The target is phosphoribosylglycinamide formyltransferase from Gammaproteobacteria.

Target sequence: MRTVVLLSGTGTNFQAILDRRASGSLAIEPVGALSDRPDAQGLERARRAGIPAIAMPRGDFPDAHSWWDEIAARLRALSPDVLVLAGFMRILPPELCREYKGRVLNIHPSLLPRFPGLNTYRRVLAAGDRWHGTTVHFVTEDLDAGPRVAQARIRVGSGDDPDTLRARVQACEHVLYPRVLEWMSQGRLTMGARHAILDGSDLSEPVVFEEGQLL

Starting nanobody, numbered sequentially: DVQLVESGGGLVQPGGSLRLSCAASGRISSDYFMGWFRQAPGKEREFIGAIDLRSGSTWYALSEKGRFTISRDNSKNTLYLQMNSLRPEDTAVYYCAASTALSTDDEYYEYWGQGTLVTVSS

In silico complex, binder last:
Amino acid sequence: MRTVVLLSGTGTNFQAILDRRASGSLAIEPVGALSDRPDAQGLERARRAGIPAIAMPRGDFPDAHSWWDEIAARLRALSPDVLVLAGFMRILPPELCREYKGRVLNIHPSLLPRFPGLNTYRRVLAAGDRWHGTTVHFVTEDLDAGPRVAQARIRVGSGDDPDTLRARVQACEHVLYPRVLEWMSQGRLTMGARHAILDGSDLSEPVVFEEGQLL
Amino acid sequence: DVQLVESGGGLVQPGGSLRLSCAASGRISSDYFMGWFRQAPGKEREFIGAIDLRSGSTWYALSEKGRFTISRDNSKNTLYLQMNSLRPEDTAVYYCAASTALSTDDEYYEYWGQGTLVTVSS
């Protein structure tokens, strides 16, 4: 399964995917890592692993359309089977979502549909929710609304702050995202019209793992 | 060099509707994305939705999908936010913003209005 990772930052989920591949438990072929940030640490992780690192700074282009046209061309040259968004801070244009329909994954640090968008750790603590976590979902033209695949759920402790909660959620993400990619590489996971399909079953609800089951 | 001025805020009953306006002036062009954000007291600023001024394509936050609609004037100088089925939790200061690249992250928006207050209360 030819895989391109899109990222804007440190790339810790990308590193977790690479580590699972190196251990032999994840049968993917990482053919590129692409970032809108030339200084993203995730690109350095790609270089250390011998994977093409592609910087696509928005400022190198006269407008967003020409920038996305070049990104689309670079992606086609790599012939990916799947696009993996892992801390990618840009919204894919509708044309890309349609071109890669059913072949784009994202990880979002909340129990979607709860807390879509940014700053989820501060928002969940301010709301007093007892549970938080992360969601792997398919990407469509609708923000954060694509079919959900899997979630990792953690119990919010009375002593948690945004930093401790982030660390606990990220630890779960580093197990969850490689596991979902394993399902996809095995032909077990596809996108249906309304829901993800895992082992022939329609996932009206995502597969939920507790923190203790993953760690 | 781009100026944004929101208007249309006020007091509204639960279940009611309100239309906000954002008048844009200066060097605004079709290369811009324009968005709506809101900030409730003591909370983080959150993304509501955005529009591509070139294509007219729109994006909405999942929590607001189906209740809120973004549109623009044919003159392309005014952006609207139509809010329906309003709830007390929609009480916030609403901001118009502009950027040359689409994001849900408020840090990616270069230009901001002063905000307009919407209060939803019985």

Every structure and binding outcome here comes from prediction, not from measurement.

## Mutant 1: D106P

The binder's Asp106, in CDR3, has no lasting contact with the target. In which direction does D106P push predicted binding?

Result: Upward, and D106P joins the parent sequence. Pro106 only grazes target Leu118, while binder Ala101 gains contact with target Trp67. Proline may help by stiffening the loop in a suitable shape.

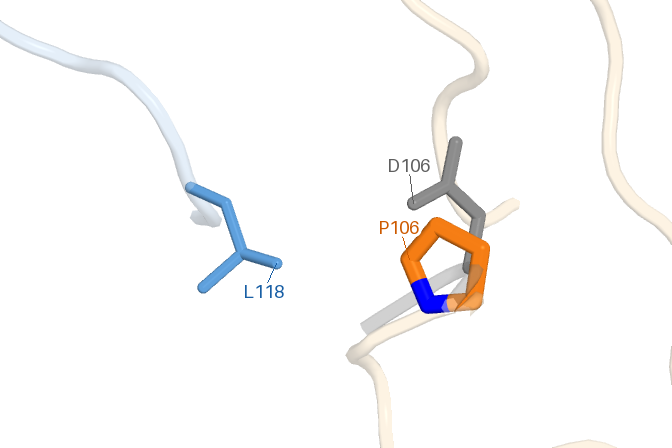
D106P beside target Leu118, with the old side chain gray, the new one orange and the target blue. Throughout, dashed lines are the polar contacts of just the one model drawn; the description keeps to bonds found in a majority of the models.

## Mutant 2: S103D

Binder Ser103, in CDR3, hydrogen-bonds to the backbone of target Met89. Does S103D retain, exceed or fall short of the parent's predicted binding?

Result: It falls far short, with no reliable bound structure. Aspartate probably cannot replace the serine hydroxyl as a hydrogen-bond donor, and its charge may be costly to bury.

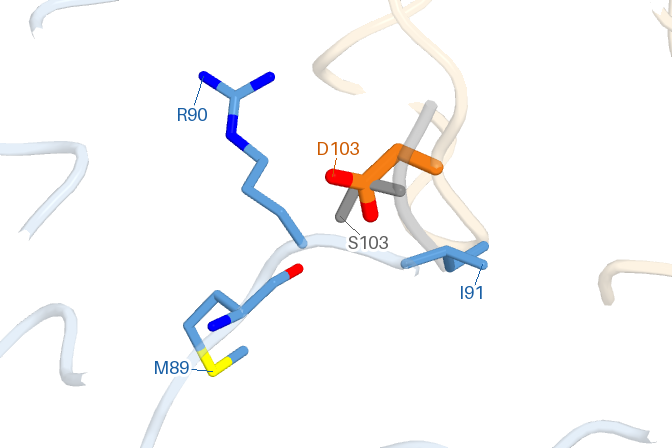
S103D with target Met89, Arg90 and Ile91.

## Mutant 3: L102V

Binder Leu102, in CDR3, rests against target Ile91, and their backbones share a hydrogen bond. Would L102V be expected to bind less well than the parent sequence?

Result: No, about as well, and the parent keeps leucine. Valine preserves both interactions, suggesting that leucine's extra length adds little. Elsewhere, binder Asp52 and Arg54 gain hydrogen bonds to target His65, while binder Ala101 loses contact with target Arg58.

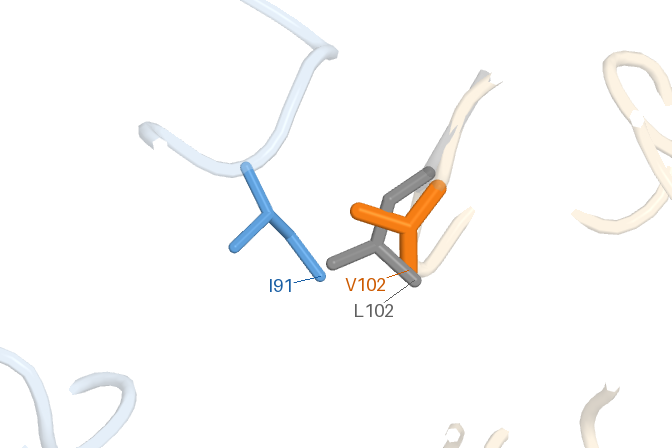
L102V beside target Ile91.

## Mutant 4: T100Y

Binder Thr100, in CDR3, makes a backbone hydrogen bond to target Arg58. Will the target be bound less tightly after T100Y?

Result: Yes, less tightly, as modelled. Tyr100 keeps that bond, leans on Arg58 and adds a backbone bond with target Ala64, while binder Asp52 bonds to target His65. These added contacts do not explain the decline.

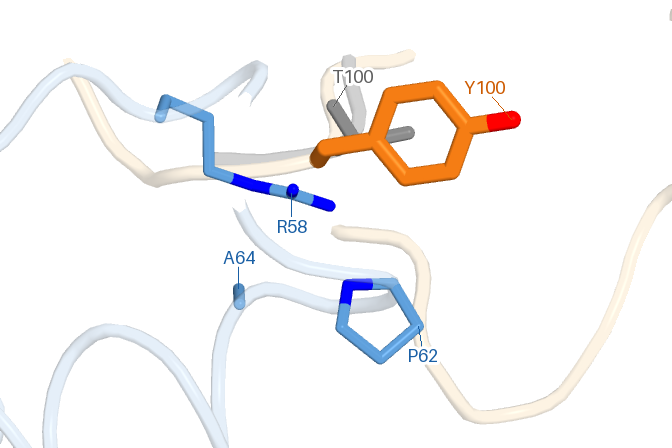
T100Y with target Arg58, Pro62 and Ala64.

## Mutant 5: S103M

S103M replaces the binder hydroxyl that bonds to the backbone of target Met89. Which way does predicted binding move?

Result: Sharply downward, and no convincing complex forms. Methionine is uncharged, so the likelier problem it shares with aspartate is added bulk or the missing hydroxyl.

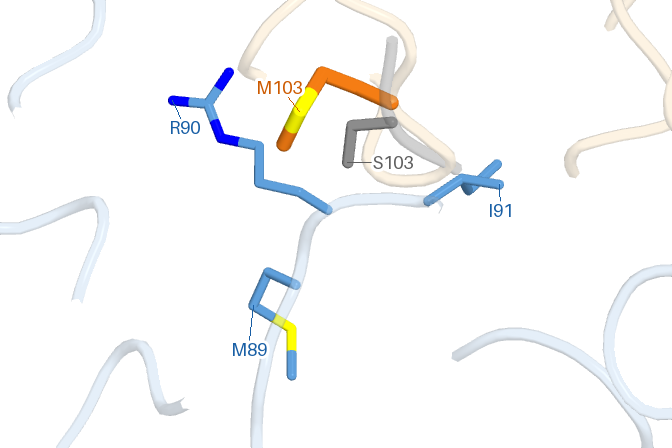
S103M with target Met89, Arg90 and Ile91.

## Mutant 6: W59Y+T100S

Binder Trp59, in CDR2, lies against target Ile91, Pro94 and Leu143, while binder Thr100 bonds to target Arg58. Does W59Y+T100S match, exceed or fall short of the parent's computed binding?

Result: It falls far short, leaving the binder's placement uncertain. Tyrosine may cover the hydrophobic patch less fully than tryptophan, but either mutation could be responsible.

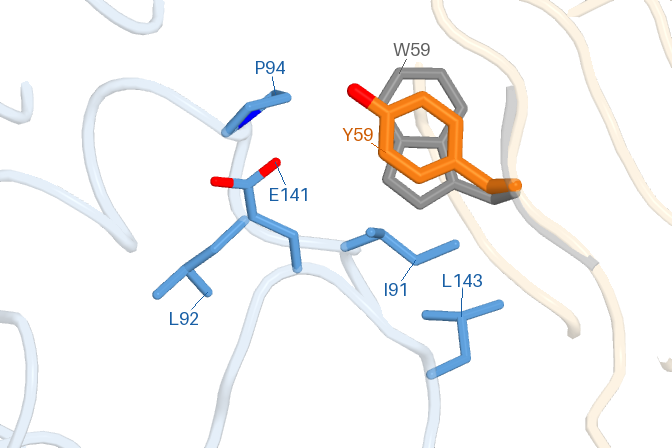
W59Y laid onto the parent's pose, near target Ile91, Pro94 and Leu143.

## Mutant 7: T100D+Y109W

In the binder's CDR3, Thr100 bonds through its backbone to target Arg58, and Tyr109 has no stable target contact. Would T100D+Y109W bind less well than the parent sequence?

Result: No, it is predicted to bind better, and both mutations carry forward. Asp100 keeps the backbone bond and adds packing and a salt bridge with Arg58, while Trp109 still lacks a steady contact. Binder Asp52 and Arg54 gain hydrogen bonds to target His65. Charge pairing is a plausible reason, though neither mutation is tested alone.

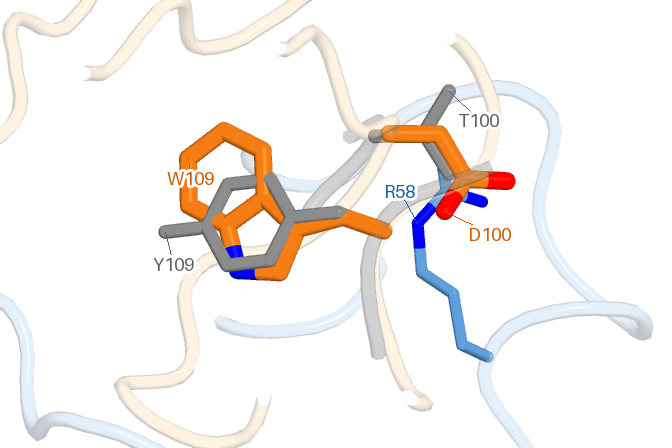
T100D+Y109W with target Arg58.

## Mutant 8: W59Y+L102V

Binder Trp59 covers target Ile91, Pro94 and Leu143, and binder Leu102 also meets Ile91. Is the modelled grip looser after W59Y+L102V?

Result: Yes, much looser, with no dependable binding arrangement. L102V is neutral in an earlier parent and both mutants containing W59Y fare badly, so suspicion falls on losing tryptophan's broad ring.

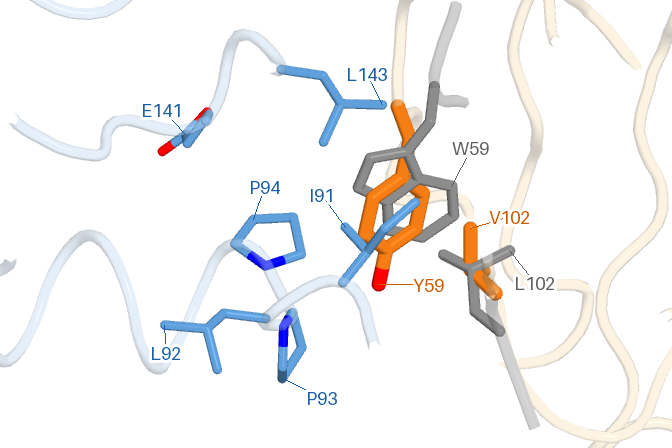
W59Y+L102V near target Ile91, Pro94 and Leu143.

## Mutant 9: R54N

Binder Arg54, in CDR2, lies against target His65 and hydrogen-bonds to it. In which direction does R54N push computed binding?

Result: Steeply downward. Asn54 keeps a hydrogen bond to His65 but loses the packing. Binder Asp52 also loses its His65 bond, and binder Trp59 its contact with target Leu143. Arginine's long side chain seems to provide support that a hydrogen bond alone cannot.

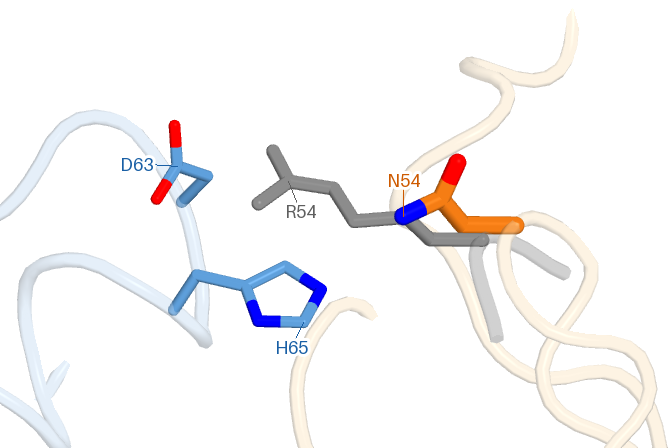
R54N with target Asp63 and His65.

## Mutant 10: D52S

Binder Asp52, in CDR2, hydrogen-bonds to target His65. Does D52S retain, exceed or fall short of the parent's predicted binding?

Result: It falls far short. Ser52 has no steady target contact, binder Arg54 loses its His65 bond, and binder Trp59 parts from target Leu143. A new salt bridge from binder Glu46 to target Arg123 and a hydrogen bond from binder Tyr108 to target Asp36 do not compensate. Asp52 may organize CDR2 around His65.

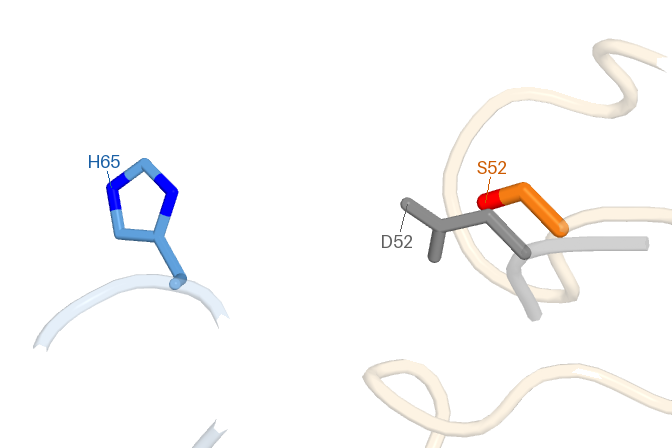
D52S beside target His65.

## Mutant 11: S57L

Binder Ser57, in CDR2, just brushes target Pro94. Would S57L be expected to bind less well than the parent sequence?

Result: Yes, far less well, and no trustworthy complex emerges. So light a contact explains little, but there may be no room for leucine.

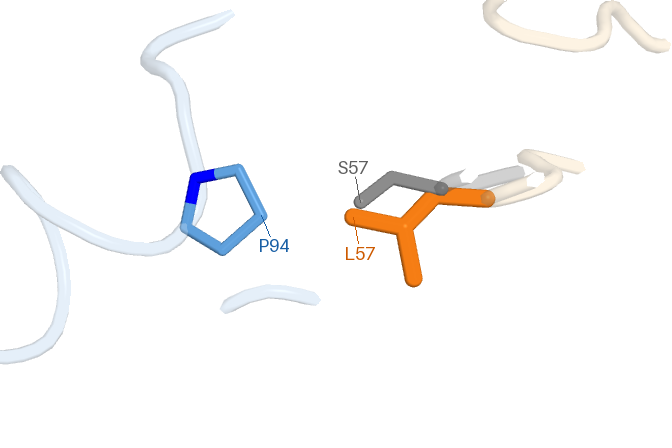
S57L beside target Pro94.

## Mutant 12: Y108V

Binder Tyr108, in CDR3, sits against target Met89 and Arg90. Will the target be held less tightly after Y108V?

Result: Yes, far less tightly in the prediction, which finds no clear placement. Valine is probably too short to replace the aromatic ring against these long side chains.

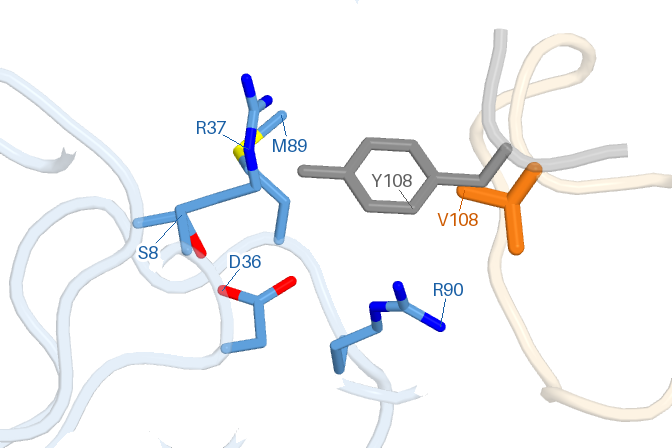
Y108V near target Asp36, Met89 and Arg90.

## Mutant 13: S103R

S103R puts a long, positive side chain where the binder's serine bonds to the backbone of target Met89. Which way does predicted binding go?

Result: Far downward, without a credible bound structure. Negative, neutral and positive replacements all fare badly, which points to a need for serine's small size, its hydroxyl or both.

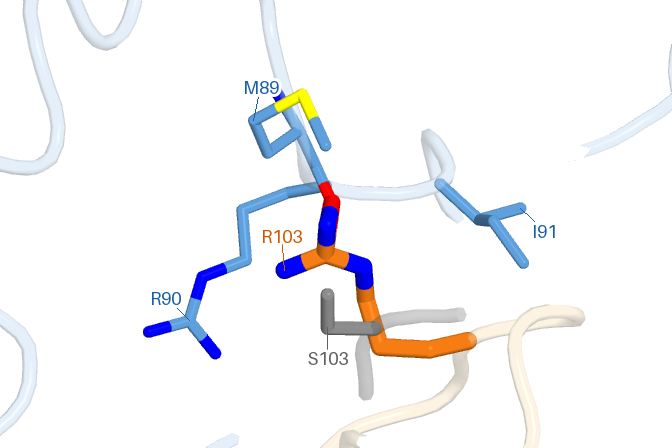
S103R with target Met89, Arg90 and Ile91.

## Mutant 14: A101R

Binder Ala101, in CDR3, nestles against target Arg58 and Trp67. Does A101R keep, surpass or fall below the parent's modelled binding?

Result: It falls far below, and the complex is too uncertain to assign contacts. Arginine likely crowds the site and brings positive charge near target Arg58 and Arg90.

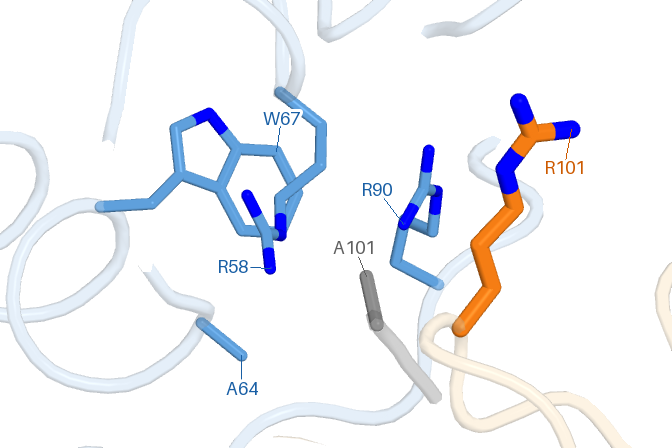
A101R with target Arg58, Ala64, Trp67 and Arg90.

## Mutant 15: D31F

Binder Asp31, in CDR1, touches target Asp63 despite their like charges. Would D31F bind less well than the parent sequence?

Result: Yes, far less well by prediction, with no reliable placement. Removing a repulsion might seem helpful, so the contacts leave this unexplained. A bulky hydrophobic ring may suit this polar spot poorly.

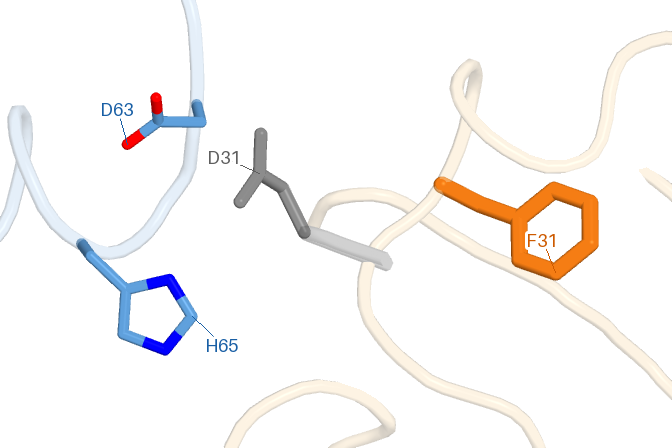
D31F laid onto the parent's pose, with target Asp63 and His65.

## Mutant 16: L102G

Binder Leu102 meets target Ile91 through both packing and a backbone hydrogen bond. Will the target be bound less tightly after L102G?

Result: No, more tightly, as computed, and the mutation is kept. Gly102 retains the backbone bond without the packing. Binder Phe33 loses contact with target Ala64, and binder Asp100 loses its salt bridge to target Arg58. These losses do not explain the gain. Given valine's neutral result, the backbone bond may be what matters, with glycine letting the loop settle more easily.

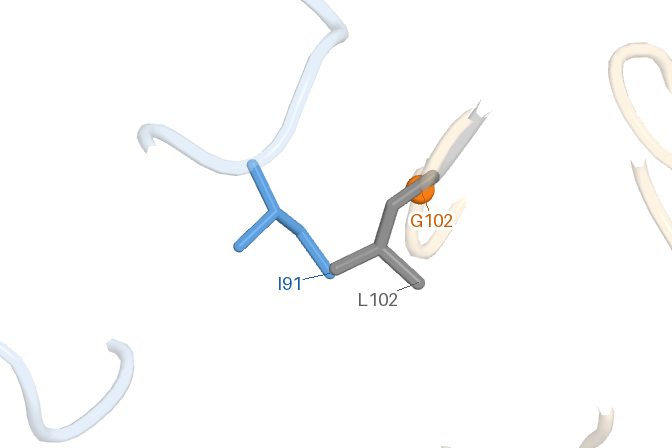
L102G beside target Ile91.

## What the predictions favor

The best design carries T100D+L102G+D106P+Y109W and is predicted to bind far better than the starting nanobody.

Final sequence: DVQLVESGGGLVQPGGSLRLSCAASGRISSDYFMGWFRQAPGKEREFIGAIDLRSGSTWYALSEKGRFTISRDNSKNTLYLQMNSLRPEDTAVYYCAASDAGSTDPEYWEYWGQGTLVTVSS

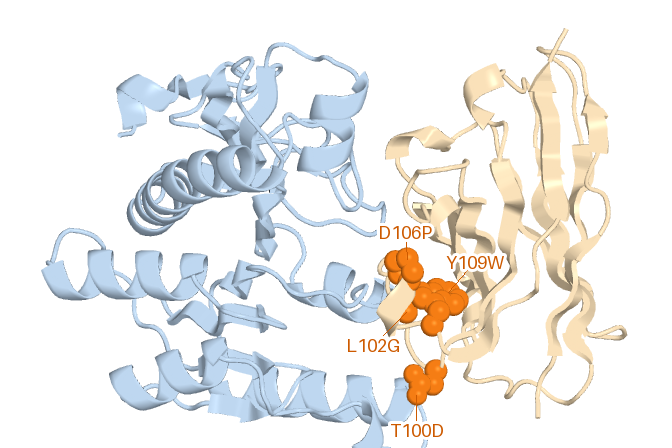
The final complex, with the target pale blue, the binder pale orange and side chains that differ from the start as orange spheres.

The predictions favor a CDR3 that fits closely along target Met89 to Ile91, with Gly102 and Ser103 bonding to the target backbone and Thr104, Asp105 and aromatic Tyr108 supplying packing. They also favor Pro106 in that loop and a small Ala101 against target Arg58 and Trp67. Binder Asp100 is supported only together with Trp109, and its salt bridge is absent from the best design.

In CDR2, they favor a broad Trp59 over target Ile91, Pro94 and Leu143, with acidic Asp52 and long Arg54 near target His65. The binder's framework adds contacts through Glu44, Phe47, Leu62 and Lys65, whose importance is untested.

On the binder, the predictions argue against bulky replacements at positions 31, 57, 100, 101 and 103, and against smaller side chains at 52, 54, 108 and probably 59. Extra contacts alone do not ensure better predicted binding.